# Nanobody against the DnaA C-terminal domain: what each replacement does

The target is the C-terminal domain of the chromosomal replication initiator DnaA from the Cyanobacteriota/Melainabacteria group. In bacteria, this domain recognizes DNA at the replication origin. The binder is a nanobody, numbered sequentially along the chain shown rather than by an antibody scheme. Structures and shifts in binding alike are computed here; none is measured.

Target sequence: MQYSGRWYDADPRVSLAVSCLEKASPLTQRRLARAIIKKAKAMDVNAKDHHIGFFRRWYDESRALSLAMEYFRVSPPLLQRAIAEYLIAKLVNK

Starting nanobody: QVQLVESGGGLVQAGGSLRLSCAASGNTFRVARVGWYRQTPGSQRELVATIFIEPGGEAGNTNYVDSVKGRFTISGDNAKNTVYLQMSSLKPEDTAVYYCNLVAVLIGSTEIYEYWGQGTQVTVSS

Computed backbone of the complex, before any changes:
Amino acid sequence: MQYSGRWYDADPRVSLAVSCLEKASPLTQRRLARAIIKKAKAMDVNAKDHHIGFFRRWYDESRALSLAMEYFRVSPPLLQRAIAEYLIAKLVNK
Amino acid sequence: QVQLVESGGGLVQAGGSLRLSCAASGNTFRVARVGWYRQTPGSQRELVATIFIEPGGEAGNTNYVDSVKGRFTISGDNAKNTVYLQMSSLKPEDTAVYYCNLVAVLIGSTEIYEYWGQGTQVTVSS
């Protein structure tokens, strides 16, 4: 499994959703971060740690957002797609 | 209805260059992400490069997998609804079928649309 780029670019819908989230205000990002965690937890997804690598990622500036992205990353593919569609619906033209 | 037409593939010597094009016809997008993916037999399709497109944005956020950084450039021409992948310093391991992918929300809709091109073969000989 090769992830030499960003993990969320592997699935095009996830990629679009994350791109929209990155452009959102910090307040919106935190609100949606909580929603991501809630949705993932409702489906019994477990994320143990925020993942901070050697190079800082755009979402590591917020603990809530960093944790949400970890839940998002480890979610099963069908749940990732559902979360992505939810994010796009909330972020585009609303 | 959106149609994607890929072109520009072919046979090239190692160290050479190719420019792939992905032309979209149809509706206007509220947001879109275009990606180039590639696949070899027996492997899953992998991302090569991606570009995020918004209305009025001239240069969208781009990203590349490490193996192509510095050699490949993704760009868009919004006037032509076309995304390009300029491939330089090509290596035999770049040999694959290259697919254009579009995922978008159209103006006037809340639906998410996803389209794939038919694929274009790139073969890099040593």
């Amino acid at each position: 499994m090769q992830y030499s780029g960003r993990w969320y670019d592997a699935d095009p819908r996830v990629s679009l959703a994350v791109s929209c989230l990155e452009k959102a205000s910090p307040l919106t990002q935190r609100r949606l971060a909580r929603a991501i965690i809630k949705k993932a937890k409702a489906m019994d997804v477990n994320a143990k740690d925020h993942h901070i690598g050697f190079f800082r990622r755009w979402y590591d500036e917020s603990r809530a957002l960093s944790l949400a992205m970890e839940y998002f990353r480890v979610s099963p593919p069908l749940l990732q797609r559902a979360i992505a569609e939810y994010l796009i619906a909330k972020l585009v033209n609303k | 209805q959106v149609q994607l037409v890929e072109s520009g593939g072919g046979l090239v010597q190692a160290g050479g260059s190719l420019r792939l094009s992905c032309a979209a016809s149809g509706n206007t997008f509220r947001v879109a992400r275009v990606g180039w993916y590639r696949q070899t037999p027996g492997s899953q399709r992998e991302l090569v490069a991606t570009i995020f497109i918004e209305p009025g944005g001239e240069a969208g956020n781009t990203n590349y997998v490490d193996s192509v950084k510095g050699r490949f450039t993704i760009s868009g021409d919004n006037a032509k609804n076309t995304v390009y992948l300029q491939m330089s310093s090509l290596k035999p391991e770049d040999t694959a079928v290259y697919y254009c992918n579009l995922v978008a929300v159209l103006i006037g809709s809340t639906e998410i649309y996803e389209y794939w091109g038919q694929g274009t073969q790139v073969t890099v000989s040593s």

The starting design lies across two stretches of target helix, D9 to K23 and A84 to V92, and touches the loop residues R6 and N93. In CDR1, R33 forms a salt bridge with target D9 and hydrogen bonds with S15 and S19, while R30 and V31 lie against V92. In CDR2, F52 covers L16, S19, C20 and the chain of K23, and E54 pairs with the charge of K23. In CDR3, N101 and V103 rest on P12, I112 reaches R13, E85 and I88, and E114 forms a salt bridge with R13. Each variant below is compared with the parent sequence, meaning the best design up to that point.

1. The first variant combines R33I and F52Y with V105P in CDR3. Predicted affinity decreases, and the parent sequence stays. R33 gives up its salt bridge with D9 and its hydrogen bonds to S15 and S19; I33 keeps only the contact with S15 and L16. Y52 touches the same residues as F52, and P105 shifts from V92 to I88. The likeliest reason is that isoleucine cannot replace the charge and polarity of arginine beside D9, though three changes arrive together.

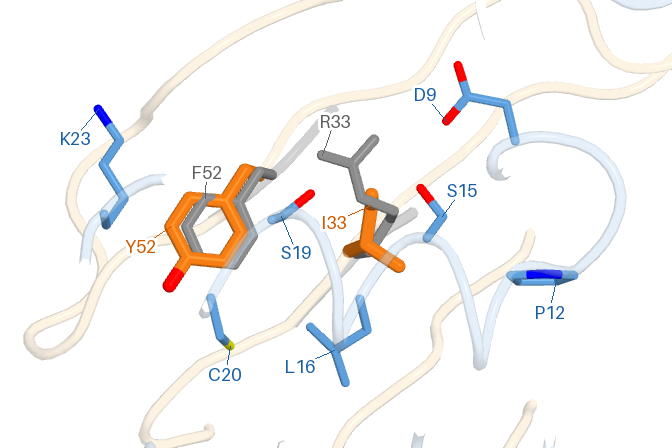
R33I and F52Y near target residues D9, P12, S15, L16, S19, C20 and K23, with the old side chains gray, the new ones orange and the target's blue. Here and below, any dashes link polar atoms that lie close in one sampled model; the text counts only contacts that most of the models share.

2. This variant carries R30Y, A104G and I112L. Predicted binding is weaker, so nothing is carried forward. Y30 still meets V92 but leaves N93, L112 keeps R13 and I88 but loses E85, and G104 remains at the margin of L16, as A104 was. R33, itself unchanged, loses its salt bridge with D9. The interface thins in several places, and the contacts do not show which replacement matters most.

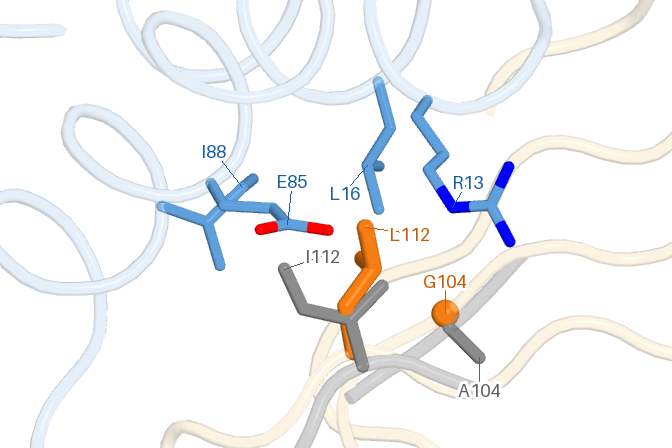
I112L and A104G near target residues R13, L16, E85 and I88.

3. Here V31P, F52Y and N101K are made together. Predicted affinity decreases sharply, and the parent sequence is kept. In the parent, V31 lies against L16 and V92, F52 against L16 through K23, and N101 against P12. The model does not settle on a reliable arrangement for the variant, so its new contacts cannot be read. One possible factor is the charge that lysine brings to the nonpolar surface of P12.

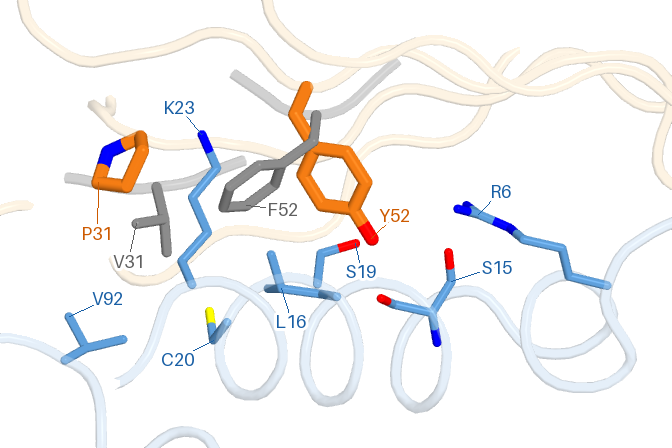
F52Y and V31P, laid onto the earlier design's pose, near target residues R6, S15, L16, S19, C20, K23 and V92.

4. The replacements are R30K, R33Y and V103Y. Predicted binding is far weaker, and the parent sequence stands. The prediction again gives no dependable placement. What is at stake is clear from the parent: R33 pairs with D9, and V103 sits among P12, R13 and L16. Tyrosine at 33 has no positive charge for D9, and tyrosine at 103 is much bulkier than valine; either could contribute.

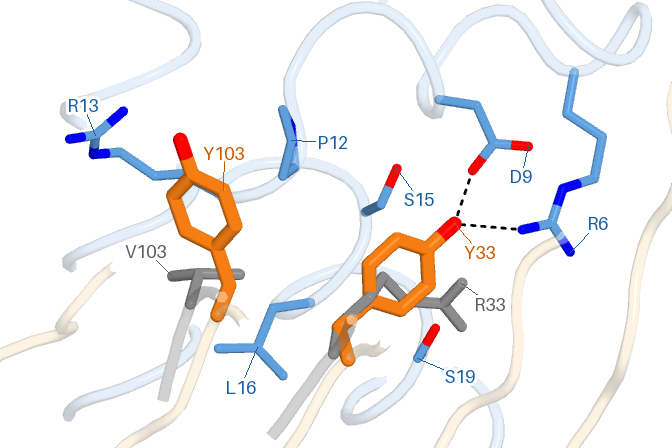
R33Y and V103Y near target residues R6, D9, P12, R13, S15, L16 and S19.

5. E54Q and G57S in CDR2 join I107V in CDR3. Predicted affinity increases, and this variant becomes the parent sequence. Q54 loses the salt bridge with K23 and makes no lasting contact in its place; positions 57 and 107 touch nothing before or after. Elsewhere, R33 drops its salt bridge with D9 but gains P12, and T110 now meets N93, including through a backbone hydrogen bond. The contacts do not readily explain a gain that comes with two lost salt bridges.

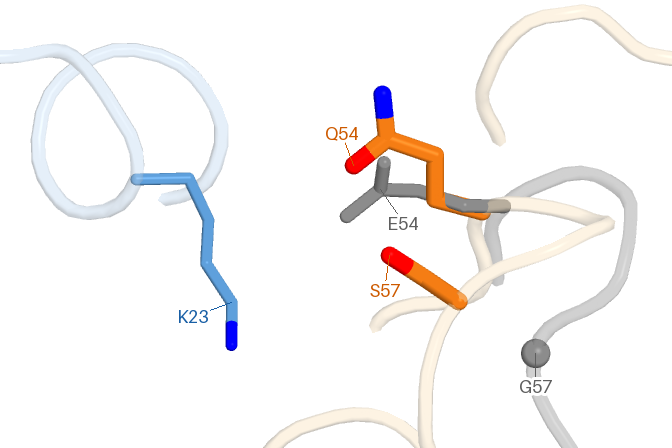
E54Q and G57S near target residue K23.

6. T28S, R30K and A104V are tried next. Predicted affinity is essentially unchanged, and the parent sequence remains. K30 reproduces what R30 does, lying on V92 and hydrogen bonding to N93. S28 stays clear of the target, and V104 only grazes L16, just as A104 does. Lysine presumably serves because it keeps the positive charge and a long, flexible chain.

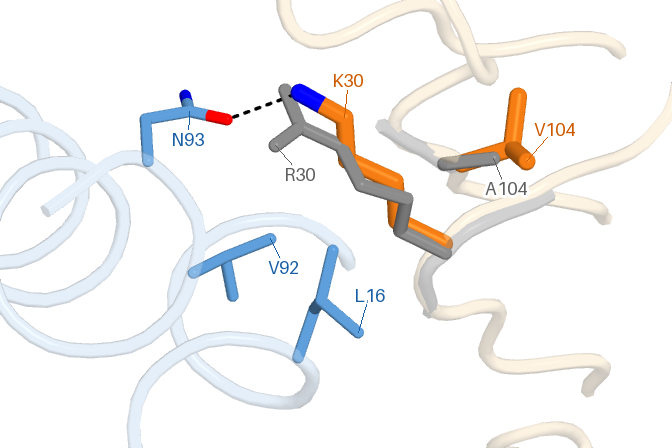
R30K and A104V near target residues L16, V92 and N93.

7. This variant has R30V, F52G and T110I. Predicted binding is much weaker, and the parent sequence is retained. No trustworthy pose emerges, so only the parent's contacts can be discussed: R30 and T110 at N93, and F52 over L16, S19, C20 and K23. Glycine has no side chain to cover that patch, which probably hurts, although the other two replacements may also contribute.

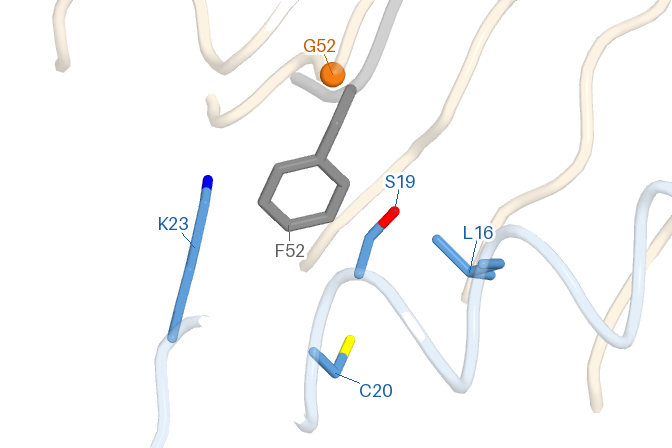
F52G near target residues L16, S19, C20 and K23.

8. T28S and R30K return, now with P55R in CDR2. Predicted affinity increases, and all three replacements are carried forward. K30 again keeps V92 and N93, while positions 28 and 55 have no lasting contact before or after. The first two replacements were neutral alongside A104V, which hints at a benefit from P55R without proving it. No direct contact accounts for the gain.

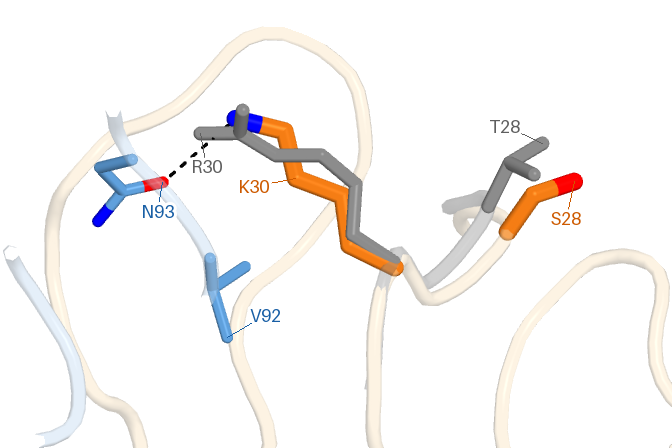
R30K and T28S near target residues V92 and N93.

9. Three CDR3 replacements come together: L106S, E111G and Y113S. Predicted binding is stronger, and the variant becomes the parent sequence. None of the three original side chains holds the target, and of the new ones only S113 comes near it, grazing R13. The larger shifts are in unchanged residues: R33 regains its salt bridge with D9, and E114 regains its own with R13. These restored charge pairs may explain the gain, but which replacement brings them back is unresolved.

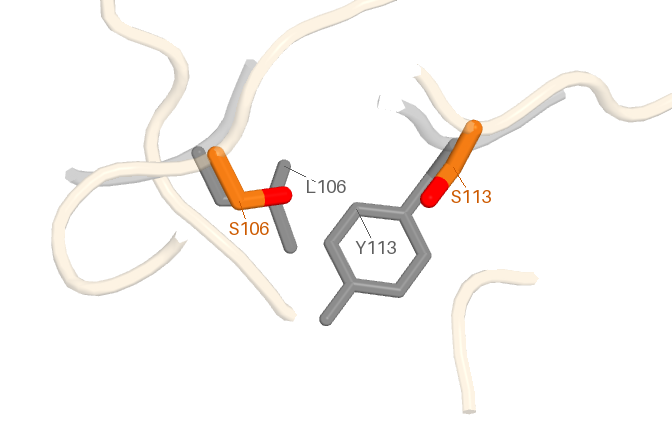
Y113S and L106S, with no target residue close enough to be drawn.

10. The replacements are K30Y, R33K and A104V. Predicted affinity holds level, and the parent sequence stays. Y30 lies on V92, N93 and K94. K33 loses the salt bridge with D9 and the packing on P12 and L16, but hydrogen bonds to S15 and S19. V104 still just brushes L16, and T110 leaves N93. Lysine's retained positive charge and polarity may help position 33 tolerate the change.

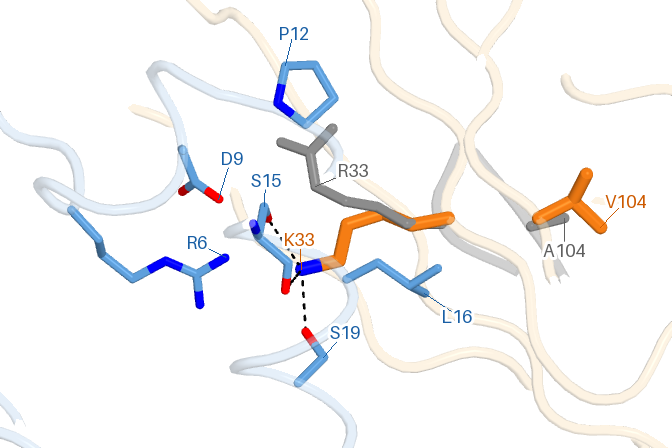
R33K and A104V near target residues R6, D9, P12, S15, L16 and S19.

11. N101F, V105I and I112L are introduced together. Predicted affinity falls steeply, and nothing is kept. F101 still rests on P12, and I105 packs more firmly on I88 and V92 than V105 did. L112, however, holds only R13, giving up L16, E85, I88 and a backbone hydrogen bond, and R33 loses its bridge to D9. The shrunken contact at 112 is a plausible cause, not an isolated one.

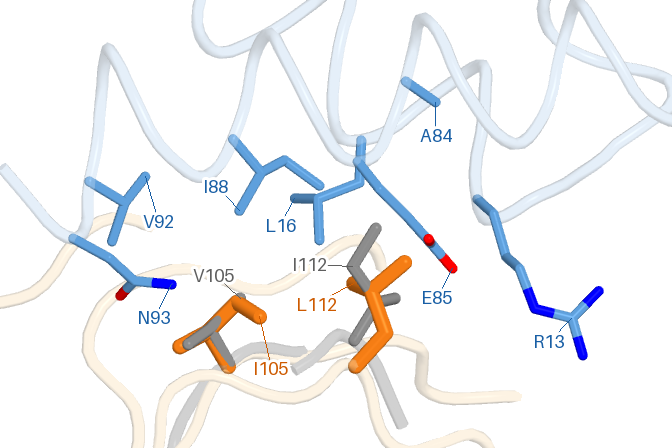
I112L and V105I near target residues R13, L16, A84, E85, I88, V92 and N93.

12. Q54E and S57G restore two earlier residues, and S113Y restores a third. Predicted binding is weaker, and the parent sequence remains. Q54 lies against K23, whereas E54 merely skims it, without the salt bridge seen in the starting design. Y113 leaves R13, and R33 again loses D9. Opposite charge alone evidently does not secure a good contact with K23, though the three reversals cannot be separated.

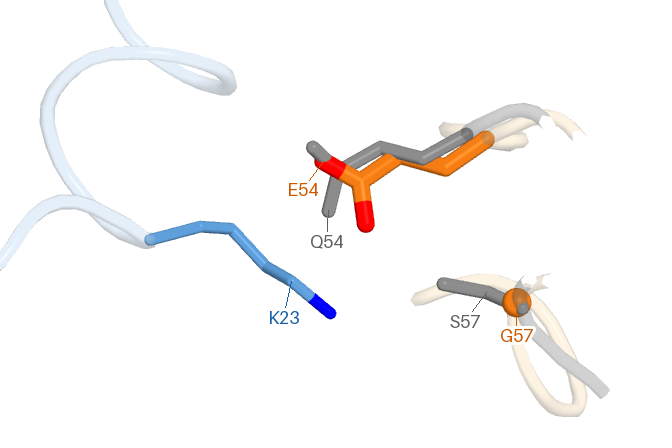
Q54E and S57G near target residue K23.

13. This variant joins V31T, V103I and E114L. Predicted affinity drops by a large margin, and the parent sequence is kept. T31 loses C20 but holds L16 and V92, and I103 keeps all of V103's neighbors. L114 moves onto P12 and abandons the salt bridge with R13; R33 loses its bridge to D9 as well. Leucine cannot pair with the charge of R13, which probably matters here.

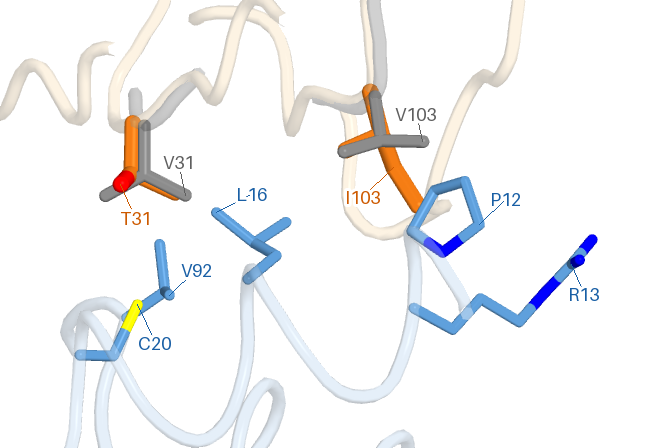
V103I and V31T near target residues P12, R13, L16, C20 and V92.

14. S28T, E58K and S106L are the next replacements. Predicted affinity barely moves, and the parent sequence stays. None of these positions contacts the target before or after, which fits the flat result. Two of the changes are reversals, so S28 and S106 do not appear essential, unless E58K hides a small effect.

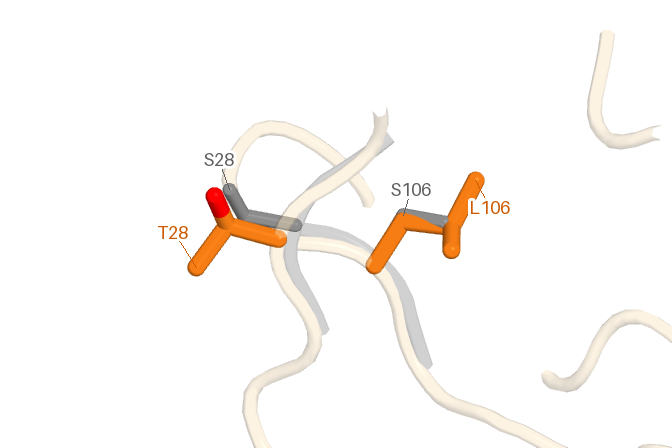
S28T and S106L, with no target residue close enough to be drawn.

15. F52W, A104L and S113V are combined. Predicted binding is far weaker, and no change is carried forward. W52 keeps S19, C20 and K23 but loses L16; L104 does no more than graze L16, and V113 leaves R13. T110 also lets go of N93. Tryptophan is aromatic like phenylalanine but larger, so it may fit this patch poorly.

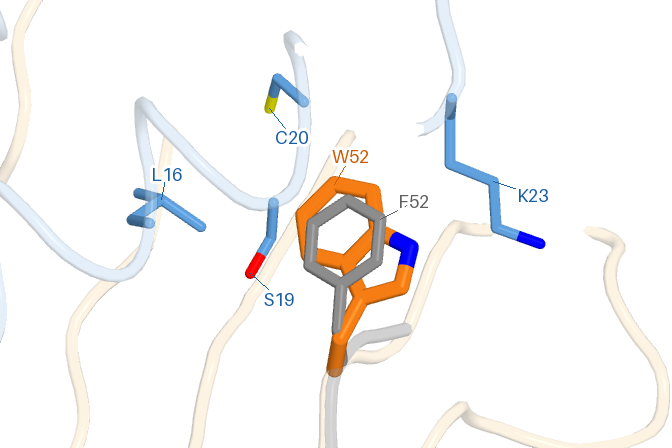
F52W near target residues L16, S19, C20 and K23.

16. The last variant carries T50V, F52R and N101D. Predicted affinity decreases greatly, and the parent sequence is unchanged. V50 loses the hydrogen bond to R6, R52 keeps S19 and K23 but not L16 or C20, and D101 still touches P12. Arginine at 52 places a positive charge beside that of K23, a likely source of repulsion.

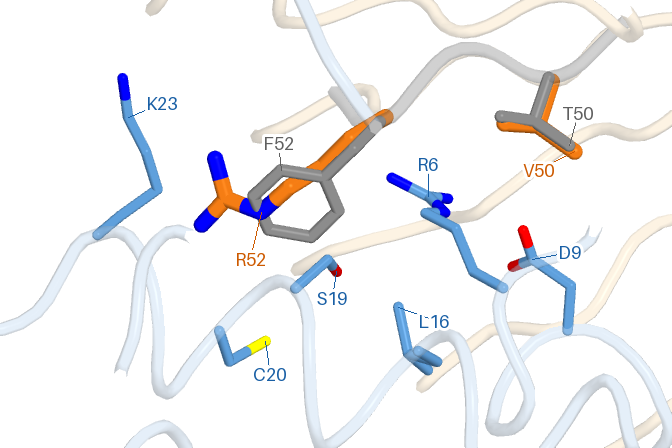
F52R and T50V near target residues R6, D9, L16, S19, C20 and K23.

The best design overall is the one from paragraph 9, with predicted affinity far above that of the starting nanobody.

Final nanobody: QVQLVESGGGLVQAGGSLRLSCAASGNSFKVARVGWYRQTPGSQRELVATIFIQRGSEAGNTNYVDSVKGRFTISGDNAKNTVYLQMSSLKPEDTAVYYCNLVAVSVGSTGISEYWGQGTQVTVSS

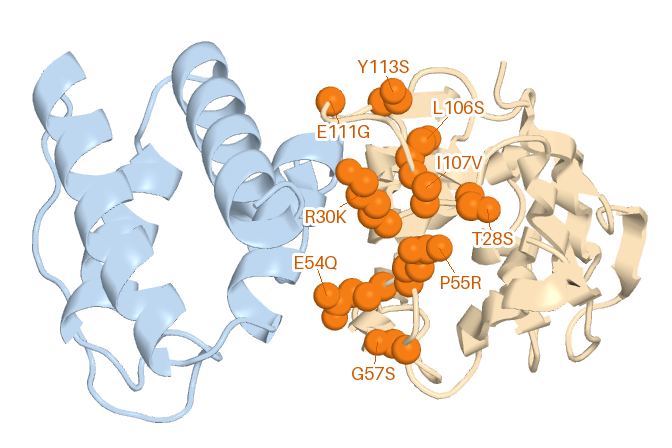
The whole final complex, target pale blue and binder pale orange, with side chains that differ from the start shown as orange spheres.

What this target wants from a binder, as far as the predictions show, is an aromatic anchor framed by well-placed polar and charged groups. Position 52 gives the most consistent lesson: phenylalanine suits the patch from L16 to K23, and every variant with tyrosine, glycine, tryptophan or arginine there is predicted to be weaker, always with other changes present. Position 33 favors a positive, polar side chain near D9, S15 and S19; arginine serves well and lysine is tolerated, while isoleucine and tyrosine appear only in weaker variants. Position 30 accepts arginine or lysine against V92 and N93.

In CDR3, the predictions favor N101 and V103 by P12, isoleucine at 112 and an acid at 114 to pair with R13. No replacement tried at these positions appears in an improved variant, but none was tested alone. The same caution applies to V31 and T50. Near K23, neutral Q54 fares better than E54 in both directions tried, again alongside other changes. Best avoided are a positive charge or a missing side chain at 52, and the loss of charge at 33 or 114. Finally, residues that never touch the target can accompany real predicted gains, so positions outside the contact surface deserve testing too.